How does an antibody hold a surface that mixes exposed hydrocarbon with charged side chains and bare backbone? That is the problem posed by this site on a bacterial HicA family toxin, from a type II toxin-antitoxin system. It spans helix, strands and loops, and any polar group buried there gives up water and needs a partner in return.

Target: MARLPVCSGEEAVRAFVRAGWQLARQKGSHLSLTKPGNPNVLTVPLHRELDRGLLRALIRKAGLTVEEFEKLLR

Starting antibody Fv: VH: QVQLQESGGDLVKPGGSLRLSCAASGFTDSFHVSNWVRQAPGKGLEWLSSIMLGNLFPNYADSVKGRFTISRDNAKNSLYLQMNSLRAEDTAVYYCARTEPDEDTELLGEYWGQGTLVTVSS VL: QSALTQPPSASGSPGQSVTISCTGTSSEVKNLEDVSWYQQHPGKAPKLMIYEESKRPSGVPDRFSGSKSGNTASLTVSGLQAEDEADYFCSSKVKPLYYVFGGGTKLTVL

Co-folded model of the target and the binder:
Amino acid sequence: MARLPVCSGEEAVRAFVRAGWQLARQKGSHLSLTKPGNPNVLTVPLHRELDRGLLRALIRKAGLTVEEFEKLLR
Amino acid sequence: QVQLQESGGDLVKPGGSLRLSCAASGFTDSFHVSNWVRQAPGKGLEWLSSIMLGNLFPNYADSVKGRFTISRDNAKNSLYLQMNSLRAEDTAVYYCARTEPDEDTELLGEYWGQGTLVTVSS
Amino acid sequence: QSALTQPPSASGSPGQSVTISCTGTSSEVKNLEDVSWYQQHPGKAPKLMIYEESKRPSGVPDRFSGSKSGNTASLTVSGLQAEDEADYFCSSKVKPLYYVFGGGTKLTVL
Repeated sequence: MARLPVCSGEEAVRAFVRAGWQLARQKGSHLSLTKPGNPNVLTVPLHRELDRGLLRALIRKAGLTVEEFEKLLR
Repeated sequence: QVQLQESGGDLVKPGGSLRLSCAASGFTDSFHVSNWVRQAPGKGLEWLSSIMLGNLFPNYADSVKGRFTISRDNAKNSLYLQMNSLRAEDTAVYYCARTEPDEDTELLGEYWGQGTLVTVSS
Repeated sequence: QSALTQPPSASGSPGQSVTISCTGTSSEVKNLEDVSWYQQHPGKAPKLMIYEESKRPSGVPDRFSGSKSGNTASLTVSGLQAEDEADYFCSSKVKPLYYVFGGGTKLTVL
């Protein structure tokens, strides 16, 4: 059982990059990330604290468990 | 208000190396876009490199890719340009420029420094 | 050759209007995105005059205006004054964290 972490948009992007996601688009304070072999696009707002529902959806789209995501934050 | 100041410009021989610094002061967001732009004497502006999110996303113009490395240290509010294998055509005034992100703006140069002169000559 | 084409010079008399064009000329600049305009006086750093095609930063007089139609952006300077004599550069984003400048236009006030 892993508790959903509190993190910023920047911290989430760093974690997703460590998981192999790549910058595909920048529009203002939003980044779109893609990964070869994954049809999803992660759109991450660069807020100081991400909405928890959004973060959970992003982690799911990335194909990660919360525990795997938390390890990538470190 | 963001203020930018370049330093490190010098006279160097072809094939040499030089490291430019850009110190920032004032309020800045951690995910601002920072840029290096140069201007050869009597010529126009040339974008060289951008960086965003610390050192996570650098990009380079083809003219300098493989020779120049952009980096930044957010704790020191500093941006750097490591220039290797310098050539005569790299002679220019080098500017740092910065844009604070917002939802509608992705321009390269909201704030500019005063420039530092690099001369590459035998 | 610059990826954005500007006329090398433009001129007008005090009180008149001048328009400077900026046109994408290569496959990589087929759609101009986030066009900005910079004014540069001799020996000085560039100064942002227009962003997002038509927006003015605080402190830029409203006689500076910008527009875009198709693959051409325009900067219009109305009510020309002597201090408007400078070089003007357009810039566009080509892709994330990748920008290009136009070759510049020297504006002369007659």

All structures and outcomes here come from computer modelling, with the effect of each substitution inferred from the predicted interface and never measured. Numbering runs sequentially along each chain. Binder residues are marked VH or VL, and unmarked residues are the toxin's.

Round 1. What happens with VH F31W in CDR-H1 and VH G54W in CDR-H2?

Prediction: A loss. Originally VH Phe31 rests against Leu46 and VH Gly54 just brushes Arg14. Two tryptophans may be too much bulk, but the new complex is too uncertain to show their contacts.

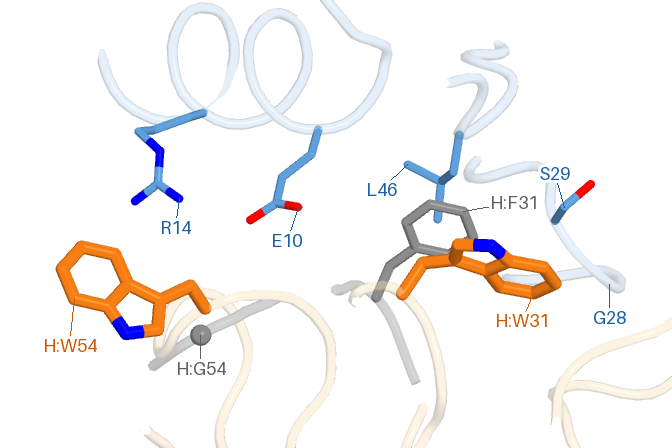
VH F31W and G54W near Glu10, Arg14 and Leu46, with old side chains gray, new ones orange and target residues blue. These views use one predicted model apiece and draw its polar contacts as dashes; the text goes by what most predictions agree on, which may be fewer bonds.

Round 2. How do VH M52I and L53M in CDR-H2 fare with VH E106Q in CDR-H3?

Prediction: They bring a loss. Branched VH Ile52 keeps Gln26 but misses Leu31, which methionine reached, while VH Met53 adds Leu46. VH Gln106 trades hydrogen bonds to the backbone of Lys27 and Gly28 for one to Gln26, and several hydrogen bonds vanish elsewhere.

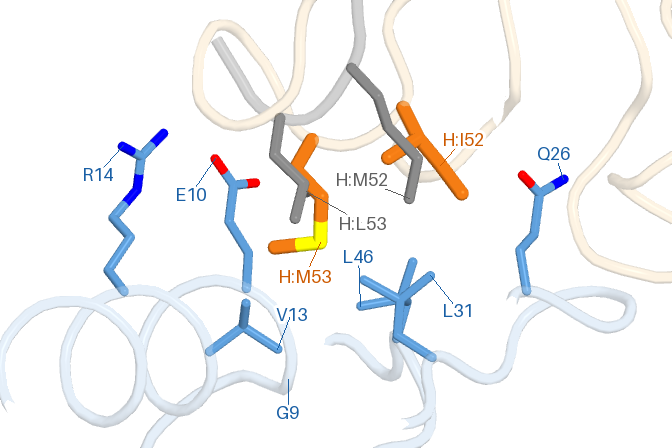
VH L53M and M52I near Glu10, Val13, Gln26, Leu31 and Leu46.

Round 3. What about VH L53V with VH E106Y?

Prediction: The pair is a loss. Shorter valine gives up leucine's contact with Val13 and only grazes Glu10. Tyrosine bonds to the Gln26 backbone instead of Lys27 and Gly28, and the antibody shifts position.

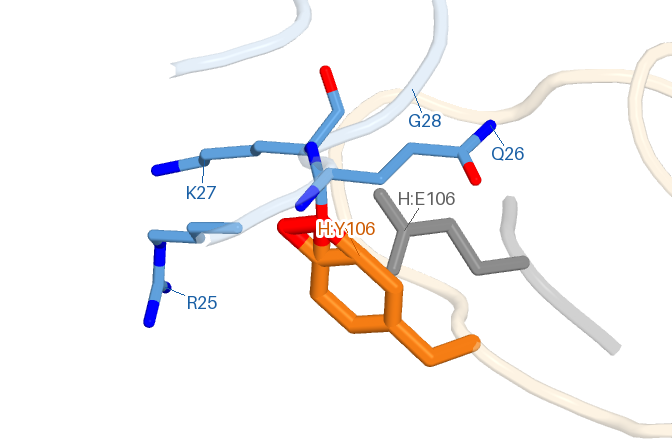
VH E106Y beside Gln26, Lys27 and Gly28.

Round 4. What follows from VH F31I, G54L and D102V?

Prediction: A loss follows. VH Ile31 preserves the Leu46 contact, and VH Leu54 meets Glu10 and makes a backbone hydrogen bond to Arg14. In CDR-H3, however, VH Val102 lacks aspartate's main-chain bond to Ser29, and VH Glu106 loosens its hold on Lys27 and Gly28.

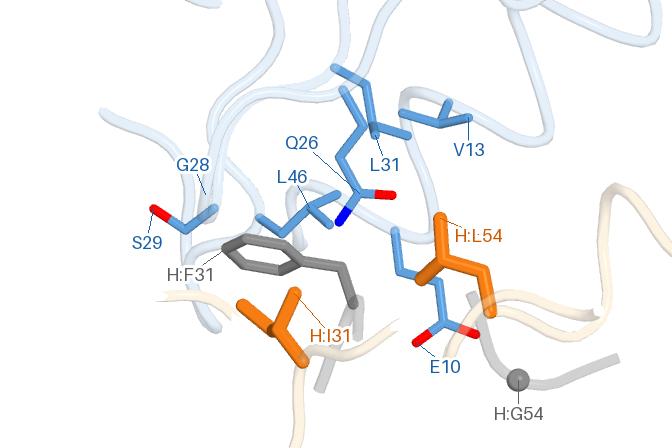
VH F31I and G54L near Glu10 and Leu46, with the old binder laid onto the new pose.

Round 5. How does the interface take VH F57L, E103Q and E106L?

Prediction: It registers a loss. In CDR-H2, VH Phe57 bridges Val13, Val17 and Leu23, whereas leucine reaches only Leu23. VH Leu106 has no carboxylate to bond with the target backbone, and VH Gln103 drops an already faint contact. Both hydrophobic cover and polar pairing may suffer.

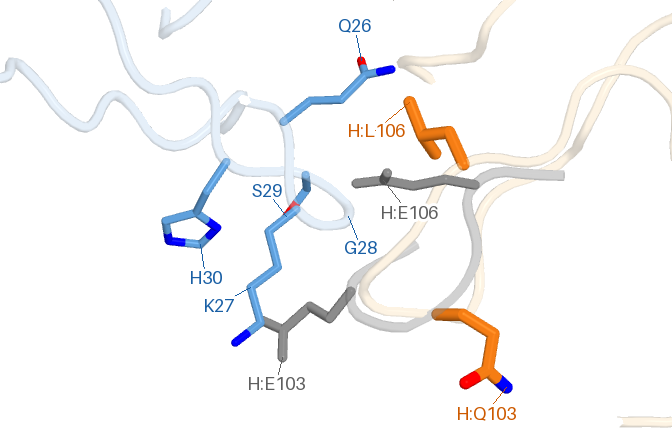
VH E106L and E103Q along the stretch from Gln26 to His30.

Round 6. What do VH D102W and E106Q do alongside VL K93H in CDR-L3?

Prediction: Essentially no change. All three positions surrender their hydrogen bonds to the backbone between Gln26 and Ser29. New contacts from VH Leu53 to Leu46 and VL Pro96 to Ala24 might compensate, but the earlier design is kept.

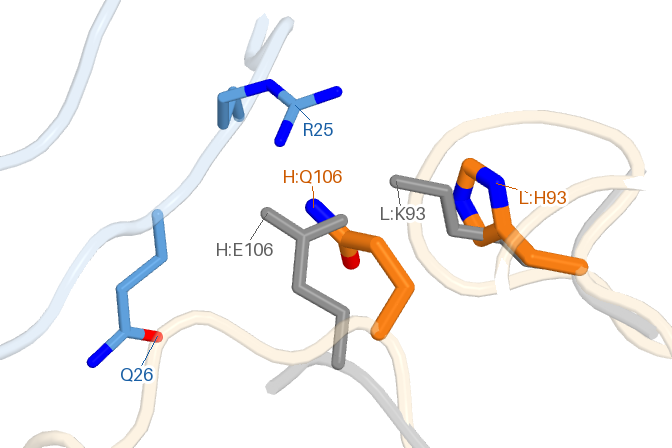
VH E106Q and VL K93H near Arg25 and Gln26, with the old binder laid onto the new pose.

Round 7. Where do VH G54M and F57W leave the design?

Prediction: At a loss. Tryptophan keeps phenylalanine's partners and adds Leu31 and Leu33, while VH Met54 makes a backbone bond to Arg14. VH Ser30 loses its hydrogen bond to Glu10, but the contacts offer no clear explanation.

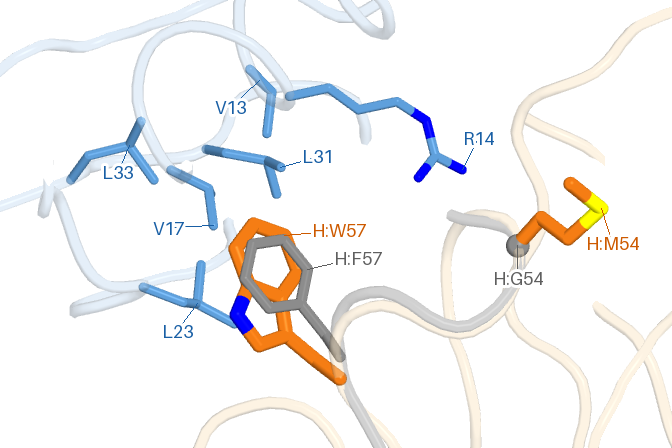
VH F57W and G54M near Val13, Arg14, Val17, Leu23, Leu31 and Leu33.

Round 8. What comes of VH F31Y, M52V and L53R?

Prediction: This combination gives a loss. Tyrosine leaves Leu46, valine withdraws from Leu31, and arginine only skims Glu10 despite their opposite charges. The antibody shifts, plausibly because neighbouring hydrophobic supports go at once.

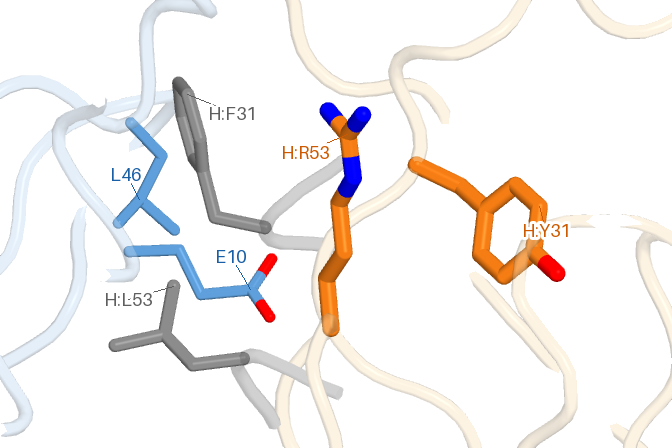
VH F31Y and L53R near Glu10 and Leu46, with the old binder laid onto the new pose.

Round 9. And VH L53D together with VH G54Y?

Prediction: The result is about level, so neither is kept. Aspartate abandons Glu10 and Val13, while tyrosine settles against Glu10 and makes a backbone bond to Arg14. The ring may replace the missing contact, although the complex also rearranges and sheds other hydrogen bonds.

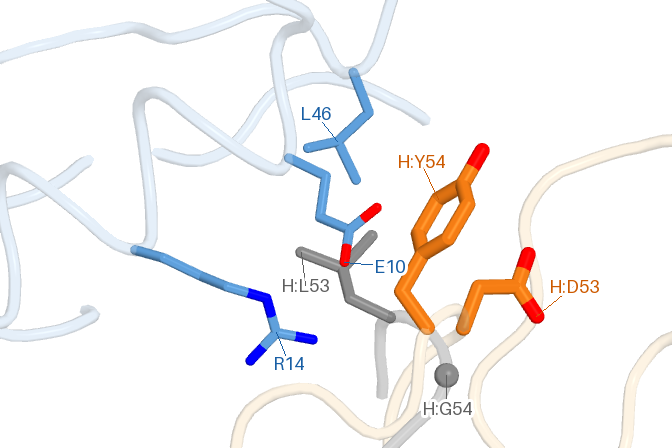
VH G54Y and L53D near Glu10, Arg14 and Leu46, with the old binder laid onto the new pose.

Round 10. What is the effect of VH D102G with VL L97F?

Prediction: The effect is a loss. In CDR-L3, phenylalanine keeps leucine's contact with Leu23 and adds Gln26. VH Gly102 loses the main-chain bond to Ser29, perhaps because glycine makes the loop more flexible.

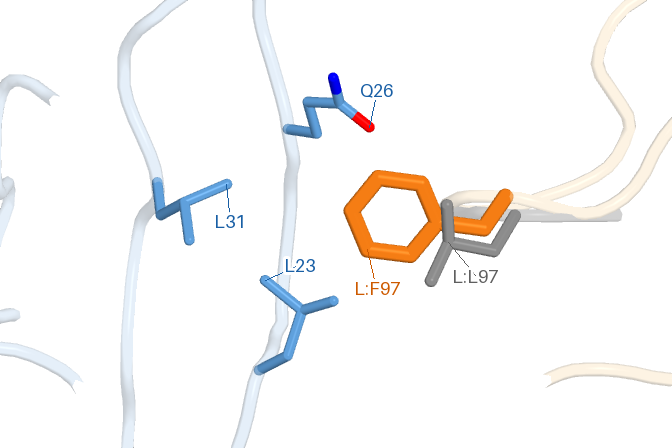
VL L97F beside Leu23, Gln26 and Leu31.

Round 11. How do VH L56V and E106R compare with the best design so far?

Prediction: They show a loss. In CDR-H2, valine retains Arg14 but falls short of Val17. Arginine swaps Lys27 and Gly28 for the Gln26 backbone, as expected of a side chain that donates hydrogen bonds where glutamate accepted them.

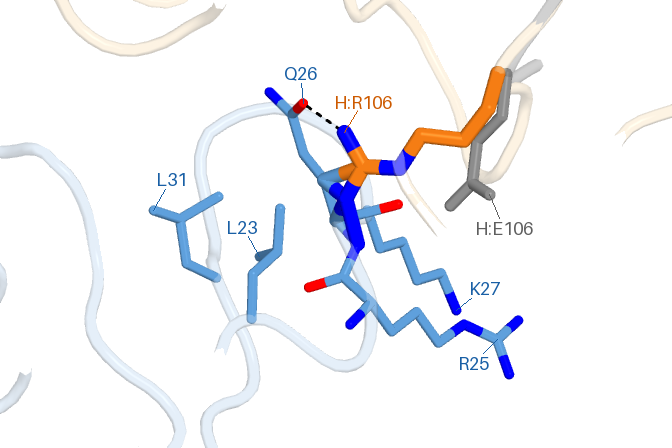
VH E106R near Arg25, Gln26 and Lys27, with the old binder laid onto the new pose.

Round 12. What if VH F57P is paired with VH T105V in CDR-H3?

Prediction: A large loss. Proline removes the ring covering Val13, Val17 and Leu23 and constrains the backbone, while the replaced threonine only grazed Gly28. That makes proline the likelier cause, though no reliable binding arrangement emerges to inspect.

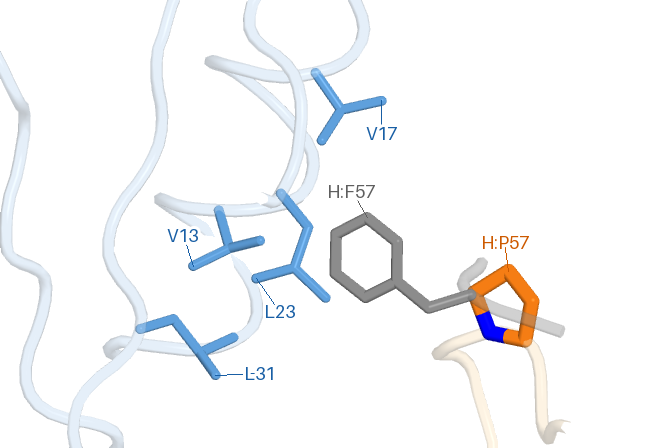
VH F57P near Val13, Val17, Leu23 and Leu31.

Round 13. What do VH S30E, VH T105S and VL P96M produce?

Prediction: Together, a loss. In CDR-H1, serine's hydrogen bond to Glu10 gives way to a likely repulsion between carboxylates. VH Ser105 slips away from Gly28. VL Met96 adds Gln26 to proline's contacts, but VL Lys93 loses its bond to that residue's backbone.

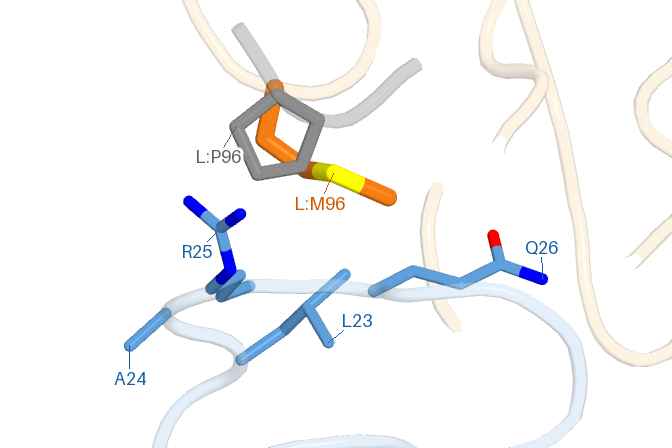
VL P96M along Leu23, Ala24, Arg25 and Gln26.

Round 14. What happens with VH S30G and, in CDR-H2, VH P58M?

Prediction: A gain, and both substitutions carry forward. Glycine gives up the Glu10 hydrogen bond, and position 58 has no lasting target contact before or after. Elsewhere, VH Met52 reaches Leu23, VH Pro101 meets Gly28 and VH Glu103 meets His30. Freer backbones may let the loops settle more closely.

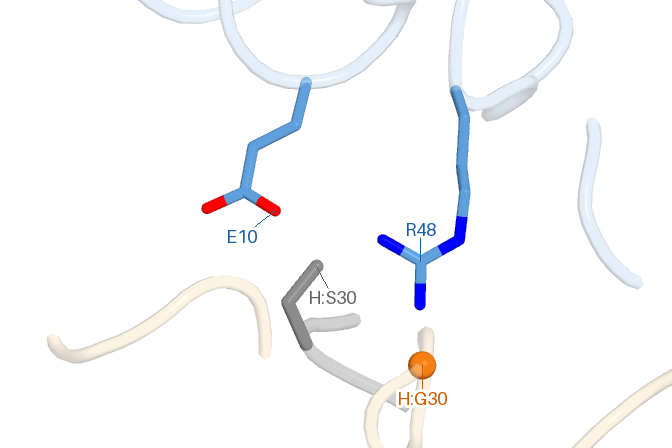
VH S30G near Glu10 and Arg48.

Round 15. How do VH P101F and T105D fare with VL E33K in CDR-L1?

Prediction: The gain is large, and all three join the best design so far. Where threonine hardly reached Gly28, VH Asp105 lies against Gly28 and His30 and hydrogen-bonds to His30 and to both the backbone and side chain of Ser29. A compact carboxylate seems well matched to these clustered donors. VH Phe101 keeps the Gly28 contact, which VH Phe31 now shares, and VL Lys33 loses a faint contact with Arg25. Aspartate offers the clearest explanation, but is never tested alone.

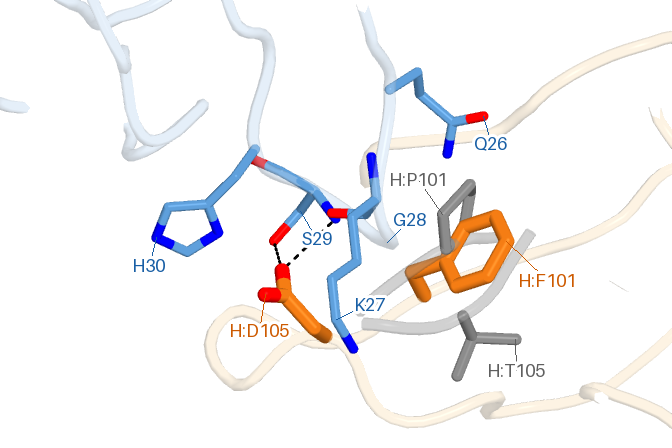
VH T105D and P101F near Gly28, Ser29 and His30, with the old binder laid onto the new pose.

Round 16. What results from VH F31L, M52V and E103Q?

Prediction: A large loss results. VH Leu31 keeps Ser29 and Leu46 but releases Gly28, and VH Val52 loses Leu23, Gln26 and Leu31 altogether. VH Gln103 touches His47 as glutamate did, so the shortened hydrophobic side chains are the stronger suspects.

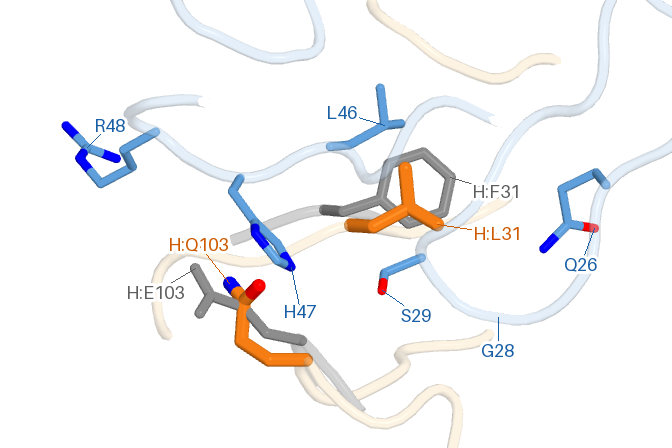
VH F31L and E103Q near Gly28, Ser29, Leu46 and His47.

Round 17. What about VH F31Y with VL K93Y?

Prediction: This pairing is a loss. VH Tyr31 gains a hydrogen bond to the Leu46 backbone but leaves Gly28. VL Tyr93 keeps lysine's bond to the Gln26 backbone but not the one to its side chain, and VH Met52 parts from Leu23.

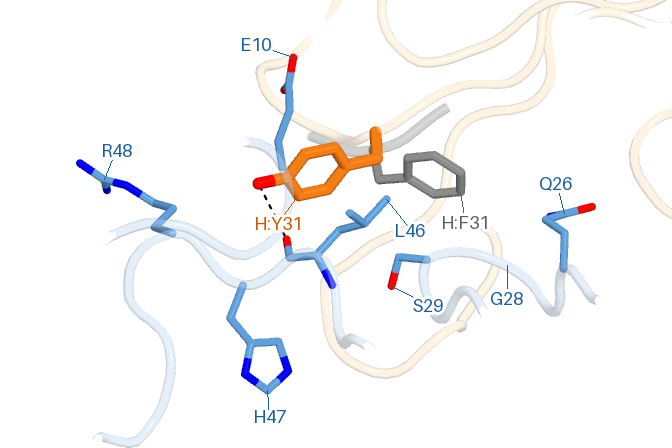
VH F31Y near Gly28, Ser29 and Leu46.

The best design overall comes from round 15 and carries VH S30G, P58M, P101F and T105D with VL E33K. It is a large predicted gain over the start, with a confidently modelled interface.

Final design: VH: QVQLQESGGDLVKPGGSLRLSCAASGFTDGFHVSNWVRQAPGKGLEWLSSIMLGNLFMNYADSVKGRFTISRDNAKNSLYLQMNSLRAEDTAVYYCARTEFDEDDELLGEYWGQGTLVTVSS VL: QSALTQPPSASGSPGQSVTISCTGTSSEVKNLKDVSWYQQHPGKAPKLMIYEESKRPSGVPDRFSGSKSGNTASLTVSGLQAEDEADYFCSSKVKPLYYVFGGGTKLTVL

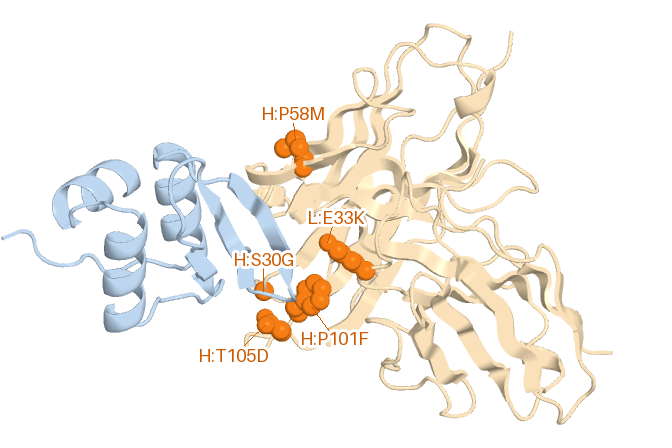
The final complex, with the target pale blue, the binder pale orange and side chains that differ from the start as orange spheres.

So what does this toxin want? The predictions favor hydrophobic side chains with the right reach: VH Phe57 across Val13, Val17 and Leu23, flexible VH Met52 stretching to Leu23, Gln26 and Leu31, and VH Phe31 against Gly28, Ser29 and Leu46. VH Leu53, VH Leu56 and VL Pro96 extend that cover.

Along the polar stretch, they favor a short acidic side chain at VH 105 for Ser29 and His30, supported by a backbone bond from VH Asp102 to Ser29, a ring at VH 101 over Gly28, and a hydrogen-bond donor, VL Lys93, for Gln26.

They argue against shortening VH 52 or 57, replacing VH Phe31, or putting an acid at VH 30 beside Glu10, though each of these lessons rests on combined substitutions. Extra contacts alone do not ensure a predicted gain: what appears to count is hydrophobic cover that fits while the target's loop finds polar partners.